The target was a fibronectin type-III domain of human receptor-type tyrosine-protein phosphatase beta. Its site lay along an exposed strand, with a hydrophobic stretch running into a polar one, and took in a few neighbouring residues.

Target sequence: PLAVLQLRVKHANETSLSIMWQTPVAEWEKYIISLADRDLLLIHKSLSKDAKEFTFTDLVPGRKYMATVTSISGDLKNSSSVKGRT

Starting nanobody sequence: QVQLQESGGGLVQAGGSLRLSCAASGGTFDIEAMAWFRQAPGKAREFAAGINLDGSYIDYEDSVKGRFTISRDNAKNTMYLQMNSLKPEDTAVYYCAASDEWYRYRFRREKQYDYWGKGTQVTVSS

A model of the two together, with the target as the first chain:
Amino acid sequence: PLAVLQLRVKHANETSLSIMWQTPVAEWEKYIISLADRDLLLIHKSLSKDAKEFTFTDLVPGRKYMATVTSISGDLKNSSSVKGRT
Amino acid sequence: QVQLQESGGGLVQAGGSLRLSCAASGGTFDIEAMAWFRQAPGKAREFAAGINLDGSYIDYEDSVKGRFTISRDNAKNTMYLQMNSLKPEDTAVYYCAASDEWYRYRFRREKQYDYWGKGTQVTVSS
């Protein structure tokens, strides 16, 4: 599958970070979204193929995070990432 | 909608063992996090053990570490808690909890989990 398009931060506040994207141009089955602080994985969640945004909550204020959206088709995957700060 | 069913509770002598099971059914998403909470008589419900989807993150409350082992079988959508060397202090109602999201920093908190079982009684006699 191809990665999502135009992955970007929608908005952020002290404890939350919202991201949004456009669907890939090729077939995919679902997304996995994740959030990391450097190399430390913090949040992991599967989303339906219909999702176009997600809001991470309960975050530490003033921190930089890397949000990743992974498109899944069977055993194949592709990812796009964006940095955000609370 | 995810439904959780606990089994395996009962009465056991101190030093004995029990194995709890929690079967999950329903839902349209992967169950990213599962946990056991317990509530002793007259006390607040507390985290006992938890495990993420692929087992790469497992956490135990200090008082059960080394005695309890959490595992899950994703083909059966079932989580297990092997409880060894049981003490009277382990007497509690044990609740299965689950979420379609795993979050490291709130893994021990009730708010992490959206789905809860009805609980199974474990009684450890001296």
């Amino acid at each position: 599958p191809l990665a999502v398009l135009q992955l970007r931060v929608k908005h952020a506040n002290e404890t939350s970070l919202s991201i949004m994207w456009q669907t890939p141009v090729a077939e995919w089955e679902k997304y996995i979204i994740s959030l990391a602080d450097r190399d430390l994985l913090l949040i992991h969640k599967s989303l339906s193929k219909d999702a176009k945004e997600f809001t991470f909550t309960d975050l530490v204020p003033g921190r930089k995070y890397m949000a990743t959206v992974t498109s899944i088709s069977g055993d194949l995957k592709n990812s796009s990432s964006v940095k955000g700060r609370t | 909608q995810v439904q959780l069913q606990e089994s395996g509770g009962g009465l056991v002598q101190a030093g004995g063992s029990l194995r709890l099971s929690c079967a999950a059914s329903g839902g349209t998403f992967d169950i990213e996090a599962m946990a056991w909470f317990r509530q002793a008589p007259g006390k607040a419900r507390e985290f006992a053990a938890g495990i993420n989807l692929d087992g790469s993150y497992i956490d135990y409350e200090d008082s059960v570490k080394g005695r309890f082992t959490i595992s899950r079988d994703n083909a059966k959508n079932t989580m297990y808690l092997q409880m060894n060397s049981l003490k009277p202090e382990d007497t509690a109602v044990y609740y299965c909890a689950a979420s379609d999201e795993w979050y490291r920093y709130r893994f021990r908190r009730e708010k992490q989990y959206d789905y809860w079982g009805k609980g199974t009684q474990v009684t450890v006699s001296s």

Numbering ran sequentially along each chain, without an antibody numbering scheme. All the structures and binding outcomes here came from computer models, and none was measured.

At the start, the nanobody's CDR3 lay along the target strand, with Trp102 and Arg104 making backbone hydrogen bonds to target His44 and Leu42. Its CDR1 reached target Lys30 and Ser46. Each candidate was made from the template, the best design so far, and compared with it.

The first candidate changed glutamate 32 to aspartate and aspartate 100 to glycine, and predicted binding was far weaker. No reliable pose emerged. Binder Glu32 had hydrogen-bonded to target His44 and Ser46, and binder Asp100 had formed a salt bridge with target Lys45, which glycine cannot do.

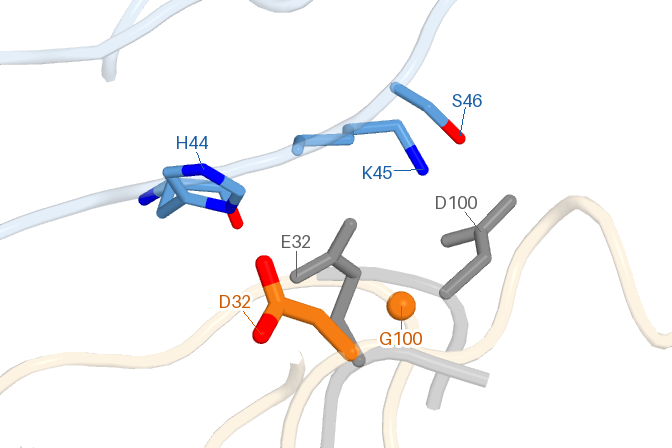
Glutamate 32 to aspartate and aspartate 100 to glycine beside target His44, Lys45 and Ser46, with old side chains gray, new ones orange and target residues blue. Here and below, any dashes link polar atoms that lie close in one sampled model; the text goes by what most predictions agree on, which may be fewer bonds.

Phenylalanine 29 to tyrosine, with aspartate 30 to phenylalanine, ranked far lower. The model could not place this nanobody with confidence. Binder Phe29 had rested on target Ser48, while binder Asp30 had paired with target Lys30 and Ser46, polar bonds that a phenyl ring cannot supply.

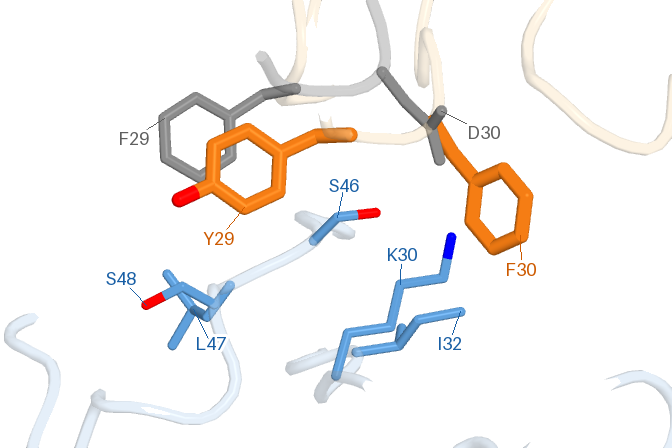
Aspartate 30 to phenylalanine and phenylalanine 29 to tyrosine near target Lys30, Ser46 and Ser48.

Next came glutamate 32 to aspartate, tryptophan 102 to tyrosine and lysine 111 to phenylalanine, which badly underperformed in silico. The pose was again uncertain. Binder Lys111 had only grazed target Asp58, but Trp102 had covered target Leu41, Leu42 and Ile43, so its smaller replacement was one suspect.

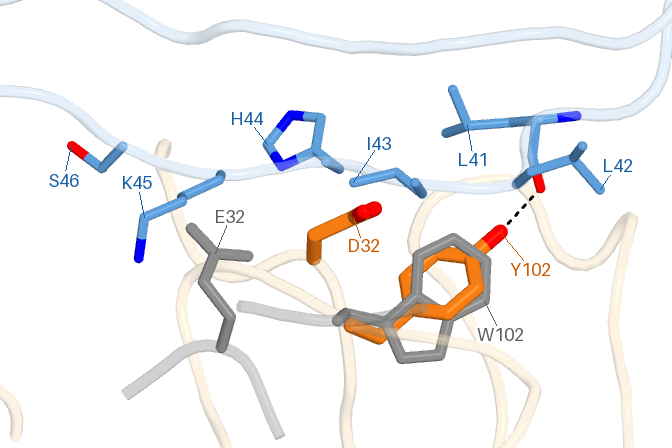
Tryptophan 102 to tyrosine and glutamate 32 to aspartate along target Leu41 to Ser46.

With arginine 104 to proline and arginine 106 to tyrosine, predicted affinity was much lower. No dependable complex was found. Proline lacks the backbone NH used in strand pairing, possibly disrupting the bond to target Leu42, and tyrosine could not reproduce binder Arg106's salt bridge with target Asp58.

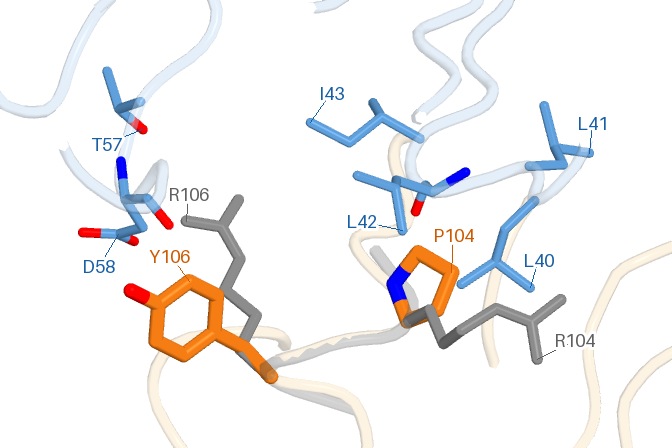
Arginine 104 to proline and arginine 106 to tyrosine, overlaid on the template's pose near target Leu40 to Ile43 and Asp58.

Glutamate 32 to aspartate, leucine 53 to tyrosine and glutamate 101 to isoleucine were together predicted to strengthen binding. In CDR2, Tyr53 lay against target Leu41 and His44, where leucine had made no steady contact. Binder Ile101 kept the packing on target Ile43 and Lys45 and added Phe54. This extra nonpolar contact may have outweighed binder Asp32 losing target Ser46 and Trp102 losing some packing. The candidate became the template.

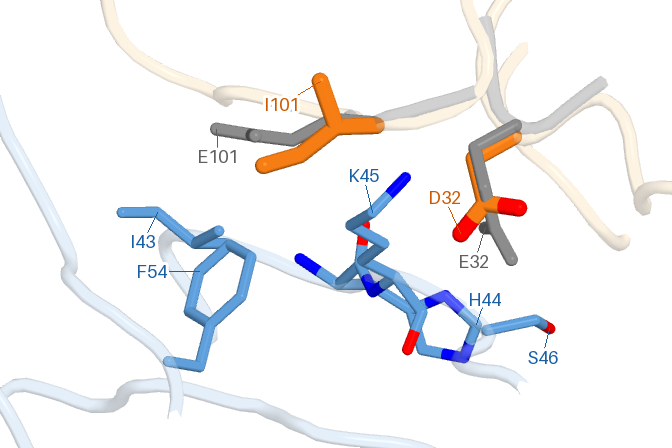
Glutamate 32 to aspartate and glutamate 101 to isoleucine beside target Ile43 to Ser46 and Phe54.

Changing tyrosine 103 to lysine and arginine 104 to asparagine gave far weaker predicted binding. Binder Lys103 traded a hydrogen bond to target Thr57 for a salt bridge with Asp58. The short Asn104 still held target Leu42 but lost Leu40 and the bond to Leu41's backbone, perhaps the greater cost.

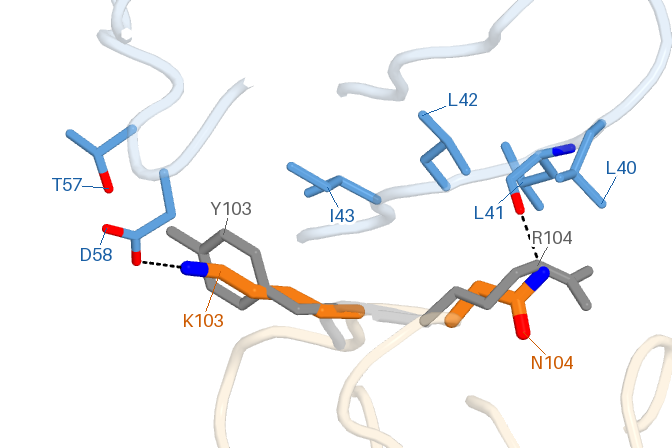
Arginine 104 to asparagine and tyrosine 103 to lysine near target Leu40 to Ile43, Thr57 and Asp58.

A candidate combining aspartate 30 to glutamate, tyrosine 53 to asparagine and arginine 104 to methionine ranked lower. Binder Glu30 preserved aspartate's contacts, but Asn53 no longer reached target Leu41. Methionine packed on target Leu40 and Leu42 as arginine had, yet lost the hydrogen bond to Leu41's backbone.

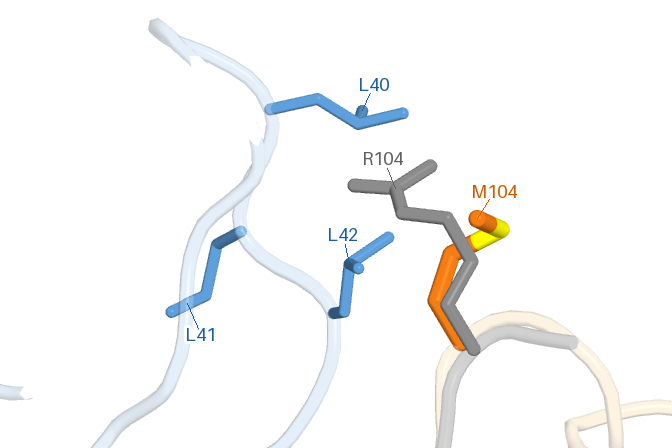
Arginine 104 to methionine beside target Leu40, Leu41 and Leu42.

Alanine 33 to leucine plus tryptophan 102 to tyrosine was predicted to weaken binding sharply. Binder position 33 made no steady contact either way, and Tyr102 still engaged target Leu41 and His44. Binder Ile101 lost target Phe54 and Arg104 lost its bond to target Leu41, suggesting a shifted loop.

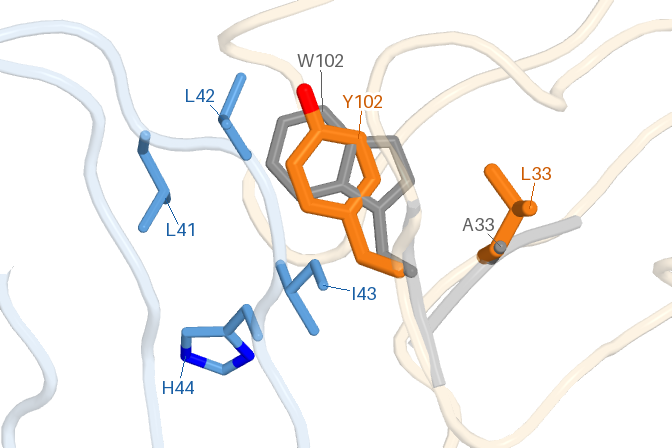
Tryptophan 102 to tyrosine and alanine 33 to leucine, with target Leu41 to His44.

Aspartate 32 to glutamate, tyrosine 53 to glutamine and tyrosine 103 to phenylalanine left predicted affinity about unchanged. Binder Glu32 regained target Ser46 and Trp102 packed more widely, while Gln53 lost target Leu41 and Phe103 lost the bond to target Thr57. Gains and losses may have cancelled, and the template stayed.

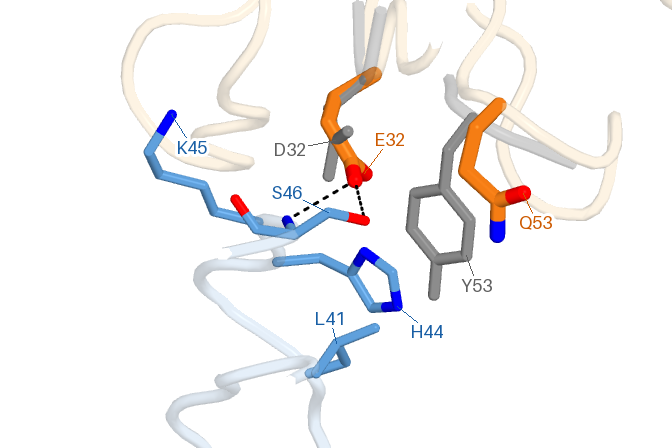
Aspartate 32 to glutamate and tyrosine 53 to glutamine near target Leu41 and His44 to Ser46.

Tyrosine 53 to lysine, isoleucine 101 to glutamine and arginine 104 to valine underperformed heavily in silico. There was no trustworthy pose to inspect. All three original side chains had packed on hydrophobic target residues, and valine also lacked arginine's reach and polar tip.

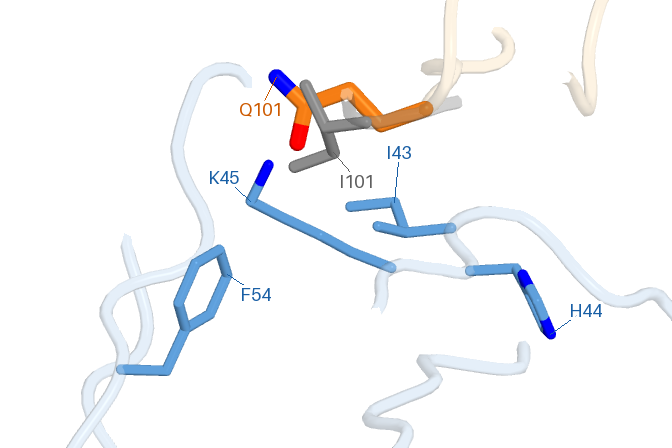
Isoleucine 101 to glutamine near target Ile43, His44, Lys45 and Phe54.

For tyrosine 103 to asparagine with phenylalanine 107 to leucine, predicted binding was stronger. The contacts did not explain why. Binder Asn103 kept target Ile43 but lost Thr57, binder Ile101 lost target Phe54, and neither residue at binder position 107 steadily touched the target. This became the new template.

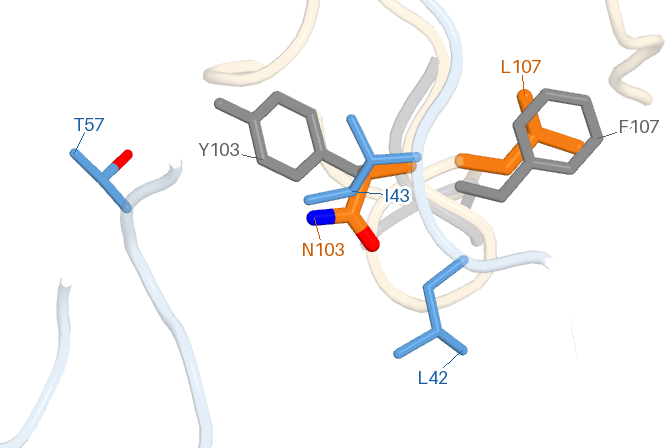
Tyrosine 103 to asparagine and phenylalanine 107 to leucine, with target Leu42, Ile43 and Thr57.

Predicted affinity was lower after aspartate 32 to serine and aspartate 100 to asparagine. Both new residues still hydrogen-bonded to the target, Ser32 to His44 and Asn100 to Lys45. The salt bridge with target Lys45 was gone, however, suggesting that charge mattered here.

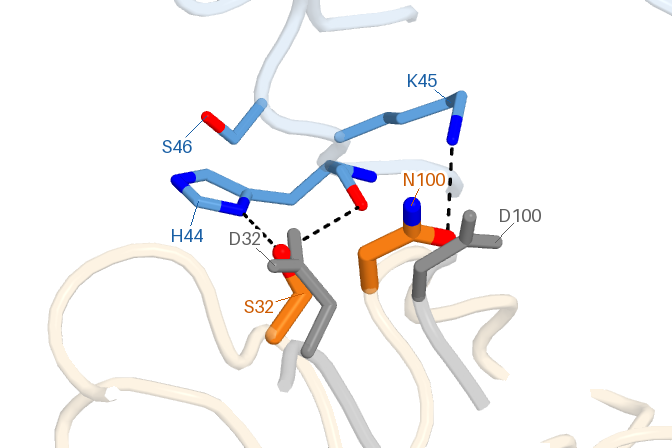
Aspartate 32 to serine and aspartate 100 to asparagine beside target His44, Lys45 and Ser46.

Aspartate 32 to tyrosine and isoleucine 101 to valine ranked much lower. Binder Tyr32 made no steady contact, giving up target His44 and Lys45, and the smaller Val101 lost target Ile43. Binder Asp30 also let go of target Ser46, so the disturbance seemed to spread.

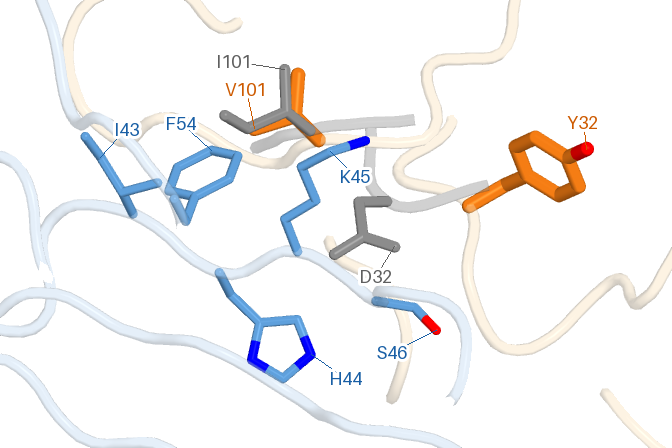
Isoleucine 101 to valine and aspartate 32 to tyrosine near target Ile43 to Ser46 and Phe54.

Returning tyrosine 53 to leucine and isoleucine 101 to glutamate made predicted binding far weaker. Binder Leu53 lost target Leu41 and only brushed His44. Binder Glu101 still packed on target Ile43 and Lys45, but put a charge beside a nonpolar side chain. Tyr53 and Ile101 thus appeared valuable as a pair, though their shares were unresolved.

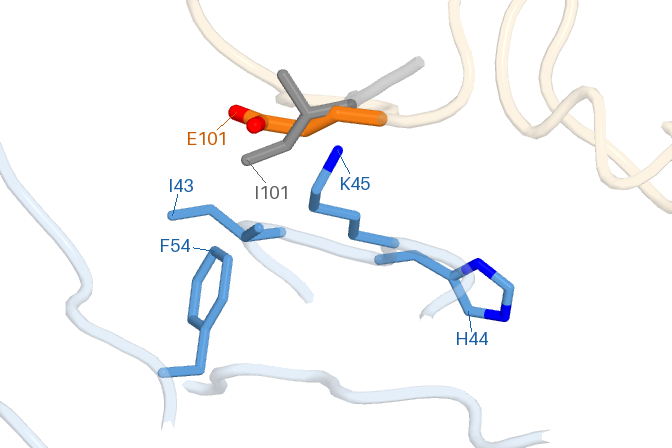
Isoleucine 101 to glutamate near target Ile43, His44, Lys45 and Phe54.

Aspartate 30 to tryptophan with arginine 104 to tyrosine underperformed in silico. Binder Trp30 spread over target Lys30 and Ser46 to Ser48, but gave up the salt bridge and hydrogen bond. Binder Tyr104 kept target Leu40 and Leu42 while losing the bond to Leu41. Packing apparently did not replace these polar contacts.

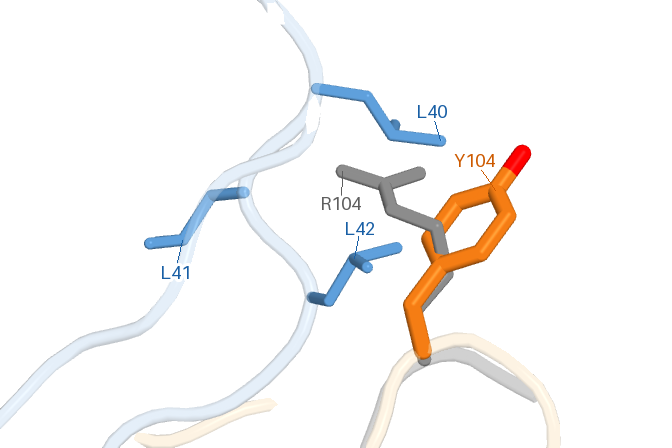
Arginine 104 to tyrosine beside target Leu40, Leu41 and Leu42.

Aspartate 32 to asparagine and arginine 104 to asparagine lowered predicted affinity greatly. Binder Asn32 touched target His44 but lost aspartate's hydrogen bonds, and Asn104 again fell short of target Leu40 and Leu41.

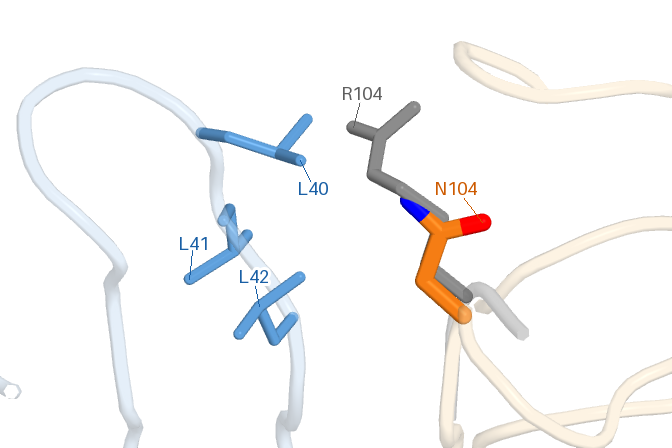
Arginine 104 to asparagine beside target Leu40, Leu41 and Leu42.

Aspartate 32 to glutamate with arginine 106 to lysine outperformed the template in silico. The longer Glu32 hydrogen-bonded to target Ser46 as well as His44, and packed on Lys45. Binder Lys106 packed on target Asp58 and formed a salt bridge, where the template's arginine had bonded only to its backbone. Either mutation could have helped, and both were kept.

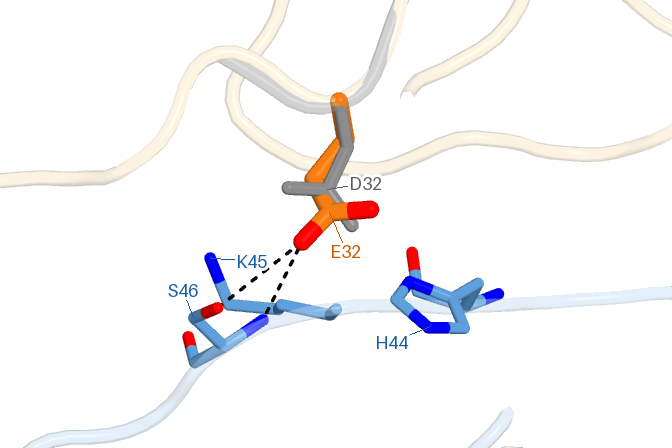
Aspartate 32 to glutamate beside target His44, Lys45 and Ser46.

That candidate was the best overall, ranking far above the start with a confidently predicted interface. It carried the new residues Tyr53, Ile101, Asn103, Lys106 and Leu107, with Glu32 restored.

Final nanobody sequence: QVQLQESGGGLVQAGGSLRLSCAASGGTFDIEAMAWFRQAPGKAREFAAGINYDGSYIDYEDSVKGRFTISRDNAKNTMYLQMNSLKPEDTAVYYCAASDIWNRYKLRREKQYDYWGKGTQVTVSS

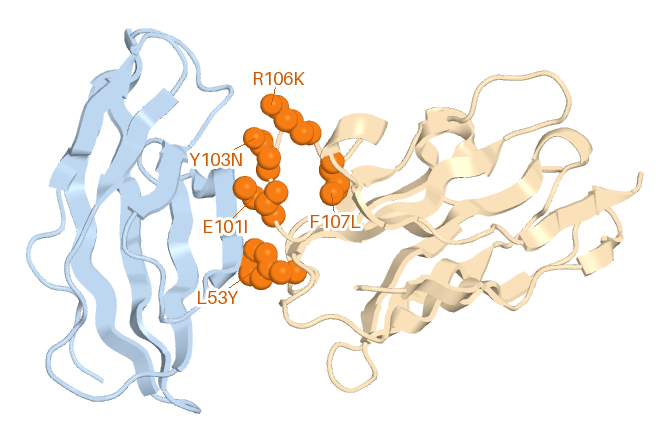
The final complex, with the target pale blue, the nanobody pale orange and side chains that differ from the start as orange spheres.

What, then, did this target want? Mutations always came in groups, so each preference remained an inference. The predictions favored a CDR3 paired with the target strand through the backbones of binder positions 102 and 104. Over target Leu40 to Ile43, they favored binder Tyr53, Ile101, Trp102 and Tyr105 for packing, and Arg104 for combining a long stem with a hydrogen bond to target Leu41. A small polar residue sufficed at binder position 103.

Around that patch, they favored complementary charges and hydrogen bonds: binder Asp30 for target Lys30, Glu32 for target His44 and Ser46, Asp100 for target Lys45, and Lys106 for target Asp58. They argued against replacing those acids with neutral or aromatic residues, shrinking binder Ile101 or Trp102, making position 101 polar, or putting proline or a short side chain at position 104.